# Fitting a nanobody to a Rid family hydrolase

How does a binder grip a surface that mixes greasy side chains, charges and bare backbone? That is the problem posed by this site on a Rid family hydrolase from Alphaproteobacteria. Aromatic and aliphatic residues lie near glycine-rich loops, whose polar groups need partners if they are buried.

The target sequence is: MTSQLKAIVPAGMEGAGPAYGFAPGRVAGGFLFVAGQIGMDRNGNLGQTVQEQASMALNNLELVLKEAGCTLADVVVLNTFHVGDCTTVNEWFLPLKKDIFPAPYPAWTSMGITSLAIPGVLIEISAIAEMPNMRAG

The starting nanobody is: EVQLVESGGGLVQTGGSLRLSCTASGSISSFDVMGWYRQVPGTQYELVAGIWSSGSIKYEDSVKGRFTISRDNAKNTLYLQMNSLKPEDTGMYYCAGIKNIFGFDSWGQGTQVTVSS

Modelled complex:
Amino acid sequence: MTSQLKAIVPAGMEGAGPAYGFAPGRVAGGFLFVAGQIGMDRNGNLGQTVQEQASMALNNLELVLKEAGCTLADVVVLNTFHVGDCTTVNEWFLPLKKDIFPAPYPAWTSMGITSLAIPGVLIEISAIAEMPNMRAG
Amino acid sequence: EVQLVESGGGLVQTGGSLRLSCTASGSISSFDVMGWYRQVPGTQYELVAGIWSSGSIKYEDSVKGRFTISRDNAKNTLYLQMNSLKPEDTGMYYCAGIKNIFGFDSWGQGTQVTVSS
């Protein structure tokens, strides 16, 4: 009960813990830690392009944020993992990211990697958000 | 969206048997894992028995040798044969299908198993 109350589990992600041993989100120390999200829709379909997968991954990130009472503006750390050579990612990802995350912007780490856990997945995004009720005073 | 409906729960004496069934409204072959879960006191769900897409079968330690999971893909049905039941097996048992580590889950409403001494 107590540890479950700190786990953030959007509807449809209830199997993450018992089947795979992770939480979609964990609240600790006034922060929400969001496990990596990928470009998959509610029906389990992957986006057809890396740009579509990126947008879908950000939407899934927002599902976890909303479940915890957070918004994209509460994100203070953003990590993006791009399959393959990521030296051209900024041509499309920077405009997408700037549309979504307002100033003062999250601390962002971006890197190219060999692969992700599911065939066809091209991007994974994790984040840390500050809990808004810890800021309220 | 695949709907799952459990059946076969009930009241049984210690040492008895029950067979749980889980019927899906669509194909169960698309799930990475299908399994039976139960709520543990003060915690989340635990996997009691699961069949992975690889064909691997895993059991929670306390049920090994007593429970047998199986599936019939043609009938879109998952089974749990529960033998040599003990009072500690008492609980709400849920059927769930999980498409992948990042995908959305399908869960049944649960079926109650009560084992009396």

Numbering runs sequentially along each chain and follows no antibody scheme. All structures and binding outcomes here come from a computer model, and none is measured. Each round makes swaps in the nanobody and compares the result with the reference, the best design so far.

Round 1. What happens with D32W in CDR1? Prediction: binding is sharply reduced. The binder's Asp32 hydrogen-bonds to the target's Tyr20, and with tryptophan there the model cannot place the nanobody reliably. The bulky ring probably suits this polar contact poorly.

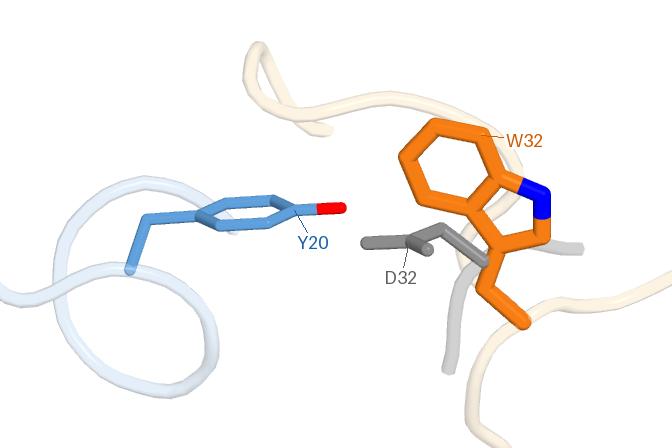
D32W beside the target's Tyr20, with the old side chain gray, the new one orange and target residues blue. Here and below, any dashes link polar atoms that lie close in one sampled model; some don't hold up in repeat predictions, and the text doesn't count them.

Round 2. How does I101M+D105L in CDR3 fare? Prediction: binding is essentially unchanged, so the reference stays. Methionine rests on the target's Tyr20 and Phe22, as isoleucine does. Leucine keeps the backbone hydrogen bond to the target's Gly12 and removes a negative charge near its Glu14, but gives up aspartate's hydrogen bonds to the Glu14 and Gly15 backbone. Gain and loss may cancel.

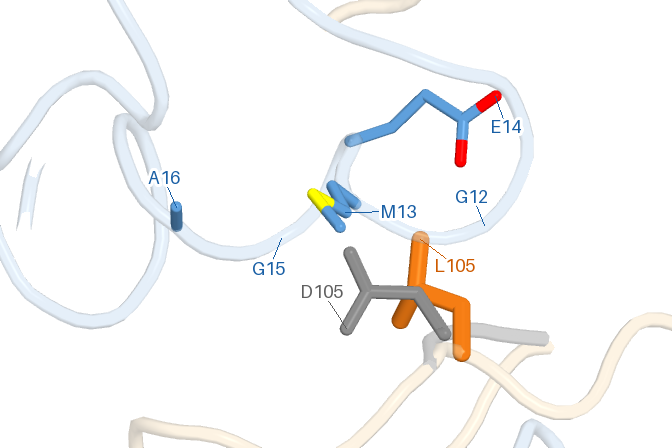
D105L with target residues Gly12 through Ala16.

Round 3. What about I101V+F104W in CDR3? Prediction: binding is improved, and this becomes the reference. Valine keeps the contacts with the target's Tyr20 and Phe22. Where Phe104 lies against the target's Asp41 and Arg42, tryptophan spans Gly12, Met13, Arg42 and Leu63. In the binder's framework, Tyr37 also gains a hydrogen bond to the target's Gly15 backbone. The wider ring is a plausible cause, though the swaps arrive together.

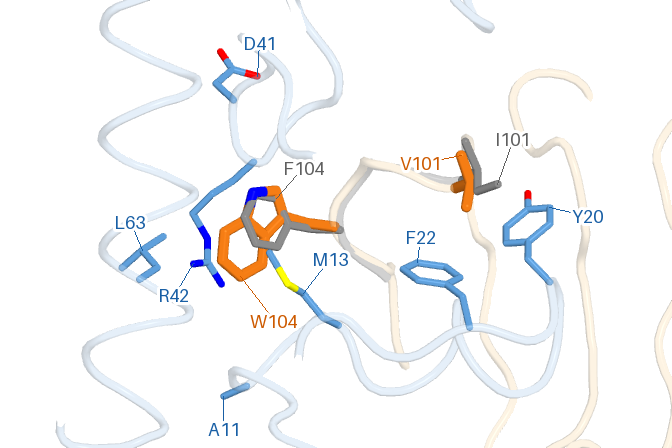
I101V+F104W among the target's Met13, Tyr20, Phe22, Arg42 and Leu63.

Round 4. Where does I98L+G103Y lead? Prediction: it scores far below the reference, with no dependable binding pose. The binder's Ile98 sits against the target's Gly15 and Tyr20, while Gly103 just grazes its Met40. Tyrosine may find no room, or leucine's different branching may spoil the fit.

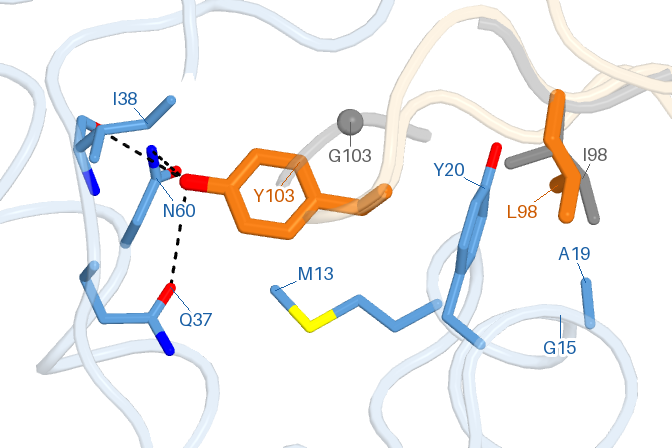
I98L+G103Y near the target's Gly15, Tyr20 and Ile38.

Round 5. What does N100V+F102L do? Prediction: binding drops steeply, and the docking becomes uncertain. In the reference, Asn100 touches the target's Met40 and Ile118, and Phe102 meets Ile38, Ile118 and Glu124. Both replacements are greasy like much of this patch, which suggests that shape matters too.

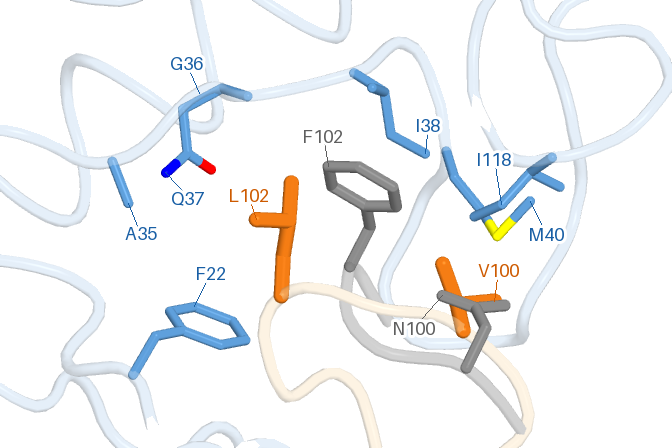
N100V+F102L near the target's Phe22, Ile38, Met40 and Ile118.

Round 6. And D105S on its own? Prediction: binding is greatly reduced, with no convincing complex. The binder's Asp105 lies along the target's Gly12 and Met13 and hydrogen-bonds to the backbone of Glu14 and Gly15. Since leucine is tolerated in round 2, lost charge alone is an unlikely explanation. Serine may be too small to cover this stretch.

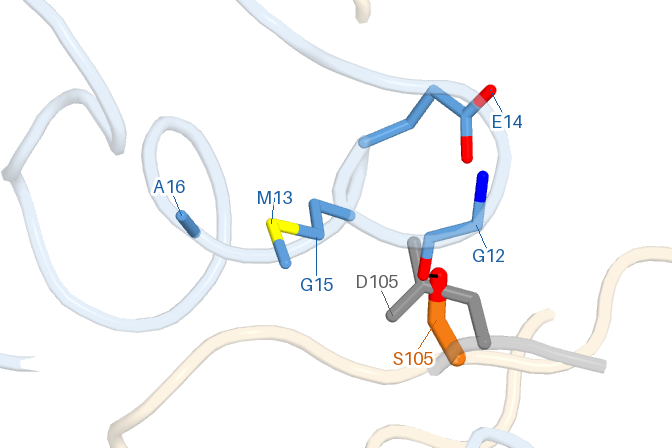
D105S with target residues Gly12 through Ala16.

Round 7. How do the threonines of D32T+I98T perform? Prediction: the design scores well below the reference and has no settled pose. Both original residues contact the target's Tyr20, Asp32 by a hydrogen bond and Ile98 by packing. Threonine could weaken either, lacking the carboxylate of one and the greasy bulk of the other.

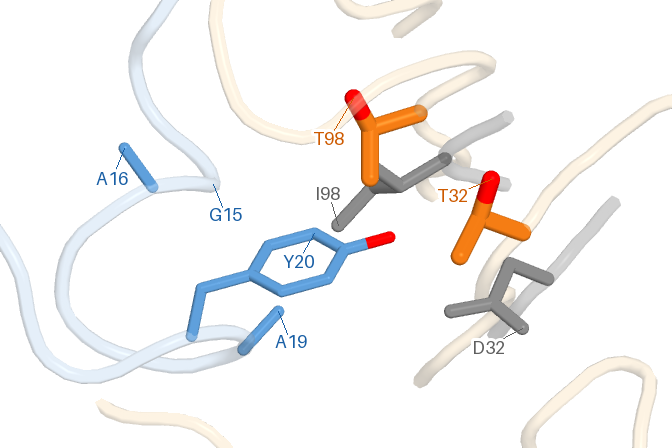
D32T+I98T near the target's Gly15, Ala19 and Tyr20.

Round 8. What comes of F102I+W104F? Prediction: binding is reduced, and the model is unsure of the arrangement. Isoleucine replaces the flat ring lying on the target's Ile38 and Ile118, while phenylalanine undoes the tryptophan that reaches its Met13 and Leu63. Either could cost packing.

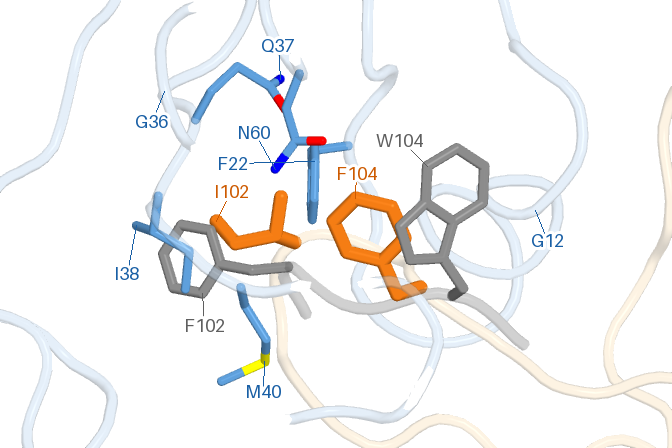
F102I+W104F near the target's Gly12, Phe22, Ile38 and Met40.

Round 9. What is the effect of W104F+D105K? Prediction: a large reduction in binding, without a trustworthy pose. Lysine might seem a natural partner for the target's Glu14, but it cannot accept backbone hydrogen bonds as Asp105 does. The ring at 104 shrinks too, so the charge reversal cannot be judged alone.

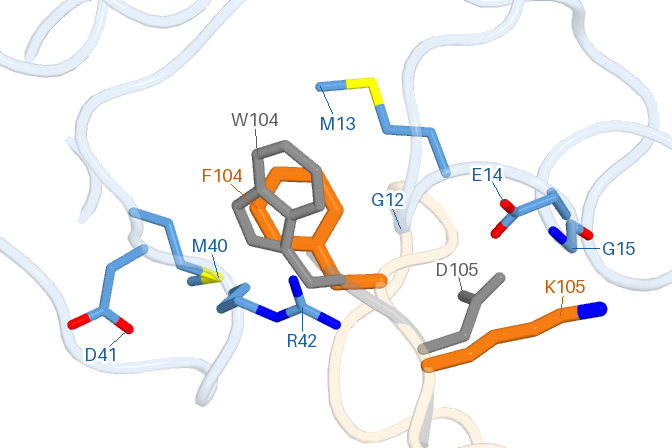
W104F+D105K near the target's Gly12, Met13, Glu14 and Arg42.

Round 10. How about V101I+D105S? Prediction: this scores far below the reference, and no clear docking emerges. Isoleucine already fits against the target's Tyr20 and Phe22 in the starting design. Serine at 105, damaging by itself in round 6, is the likelier cause.

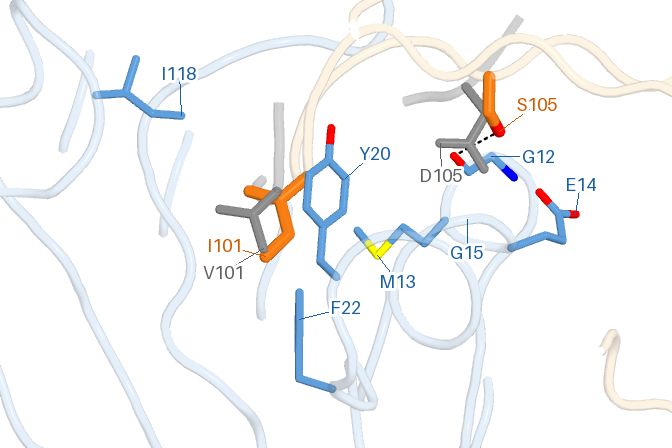
V101I+D105S near the target's Gly12, Glu14, Tyr20 and Phe22.

Round 11. What does D32N change? Prediction: binding is strongly reduced, and the nanobody's placement is in doubt. Asparagine is nearly the size of aspartate, but neutral and a weaker hydrogen-bond acceptor. The bond to the target's Tyr20 may therefore depend on a carboxylate.

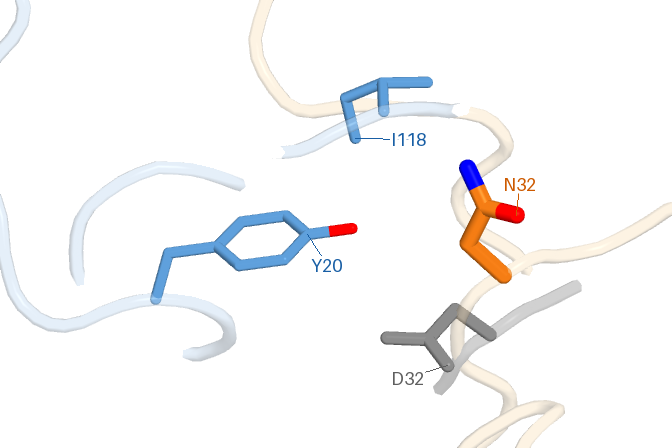
D32N with the target's Tyr20 and Ile118.

Round 12. How does K99W+N100Q in CDR3 compare? Prediction: binding is greatly improved, giving a new reference. Lys99 hydrogen-bonds to the backbone of the target's Asn43, whereas tryptophan lies across Asn43 and Gly44, where glycine's lack of a side chain may welcome a flat ring. Glutamine keeps the contacts with the target's Met40 and Ile118. Nearby, the binder's Trp104 gains a hydrogen bond to the Met40 backbone, Val101 reaches Ile118, and Phe102 trades Ile118 for Phe22, though Tyr37 lets go of Gly15. The loop seems to reseat itself, and the credit belongs to the pair.

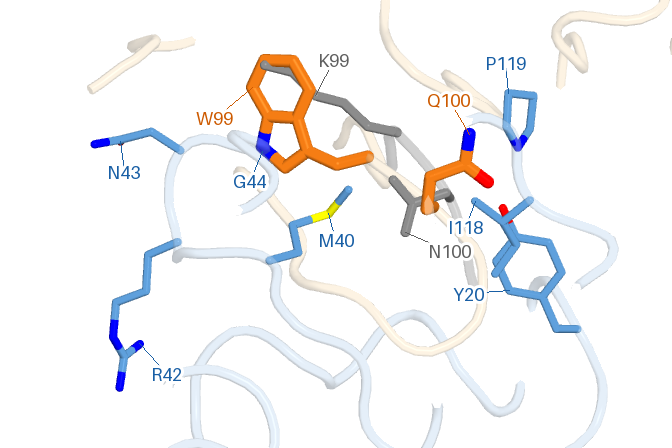
K99W+N100Q with the target's Met40, Asn43, Gly44 and Ile118.

Round 13. What follows from W99G+F102L? Prediction: binding falls heavily, leaving no reliable pose. Glycine removes the ring covering the target's Asn43 and Gly44, and leucine replaces the one among its Phe22, Gly36, Ile38 and Glu124. Both losses could contribute.

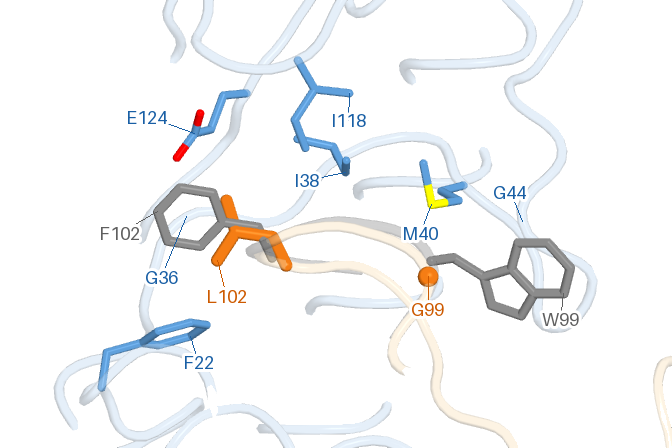
W99G+F102L near the target's Phe22, Ile38, Gly44 and Glu124.

Round 14. Where does Q100T+F102Y land? Prediction: far below the reference. Threonine still touches the target's Met40 and Ile118. Tyrosine gains a hydrogen bond to the target's Glu124 and contact with Ile118, but leaves Phe22 and Gly36. The hydroxyl may displace the ring, although the contacts do not clearly explain so large a drop.

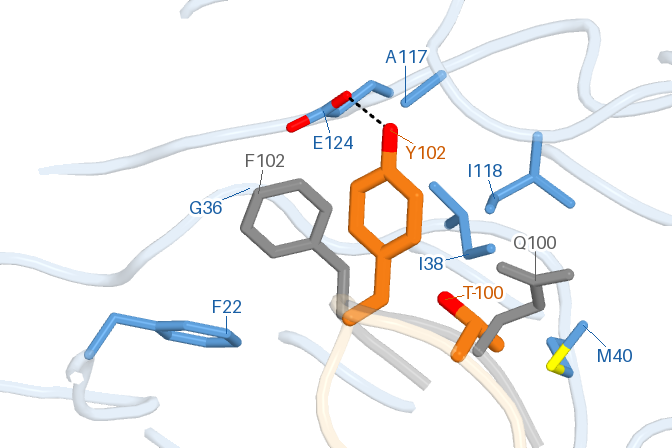
Q100T+F102Y with the target's Phe22, Met40, Ile118 and Glu124.

Round 15. What happens with I98E+G103Q? Prediction: binding is much reduced, and the complex is poorly defined. Glutamate brings a charge to the spot where Ile98 meets the target's Gly15 and Tyr20. Glutamine adds bulk where Gly103 skims its Met13, Ile38 and Met40, possibly crowding them.

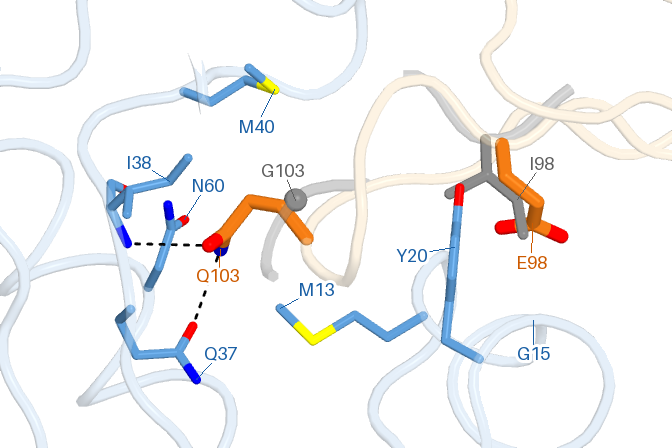
I98E+G103Q near the target's Gly15, Tyr20, Ile38 and Met40.

Round 16. How does G103A+W104I do? Prediction: it scores far below the reference, with no credible pose. The binder's Trp104 now stretches across the target's Met13, Arg42 and Leu63, and hydrogen-bonds to Asn60 and the Met40 backbone. Isoleucine has neither that reach nor a polar side chain, and alanine may also strain the loop.

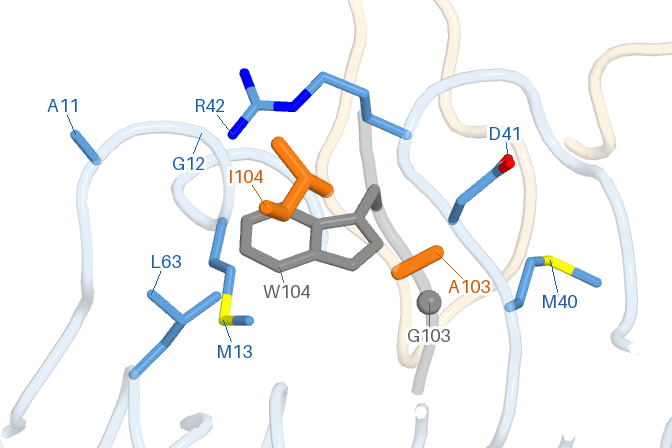
G103A+W104I near the target's Met13, Met40, Arg42 and Leu63.

Round 17. What about V33S in CDR1? Prediction: binding is improved, and the swap joins the reference. Valine only leans on the target's Tyr20, while serine hydrogen-bonds to it, and the binder's Trp52 in CDR2 gains contact with the same tyrosine. A small polar residue apparently suits this spot better.

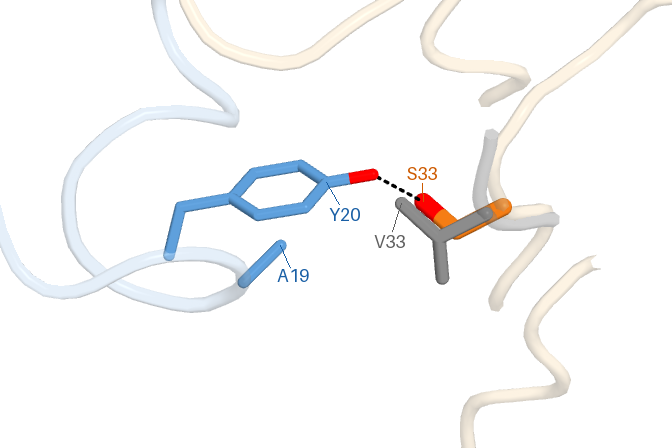
V33S with the target's Ala19 and Tyr20.

Round 18. What does F102H do? Prediction: binding is about the same, so phenylalanine stays. Histidine keeps contact with the target's Phe22 and exchanges packing on Ile38 for a hydrogen bond to the Gly36 backbone. A compact, flat ring seems to serve even when it is polar.

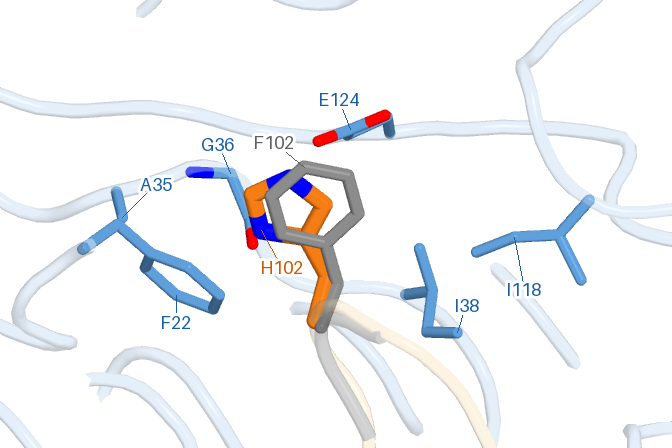
F102H with the target's Phe22, Gly36 and Ile38.

The best design overall comes from round 17 and carries V33S+K99W+N100Q+I101V+F104W. Its predicted binding is far above that of the start, and the model is confident in its interface.

Its sequence is: EVQLVESGGGLVQTGGSLRLSCTASGSISSFDSMGWYRQVPGTQYELVAGIWSSGSIKYEDSVKGRFTISRDNAKNTLYLQMNSLKPEDTGMYYCAGIWQVFGWDSWGQGTQVTVSS

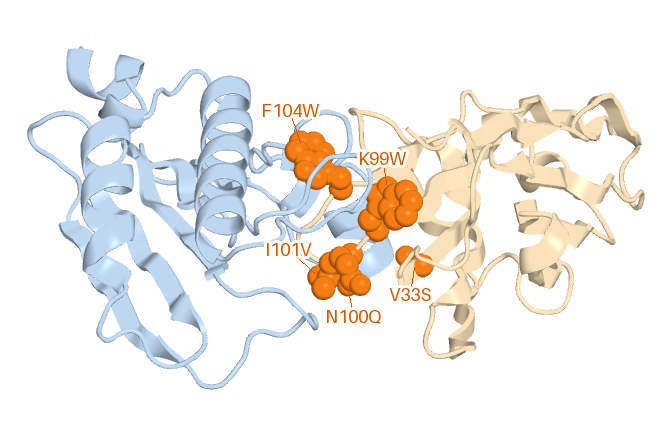
The final complex, with the target pale blue, the binder pale orange and side chains changed from the start as orange spheres.

So what does this target want? The predictions favor surrounding its Tyr20, with the binder's Asp32 and Ser33 supplying hydrogen bonds and Trp52, Ile98 and a modest hydrophobic residue at 101 supplying packing. In CDR3 they favor tryptophan at 99 over the target's Asn43 and Gly44, paired with glutamine at 100, and another tryptophan at 104 between its Met13, Arg42 and Leu63. Position 102 does best with phenylalanine or histidine against the target's Phe22. Aspartate at 105 suits the backbone from Gly12 to Gly15 despite the nearby Glu14, with leucine a possible alternative.

The clearest things to avoid, on these predictions, are asparagine or tryptophan at 32 and serine at 105. Designs that replace Ile98, enlarge Gly103, shrink either CDR3 tryptophan, or put an aliphatic residue or tyrosine at 102 also score lower, though that evidence comes entirely from paired swaps.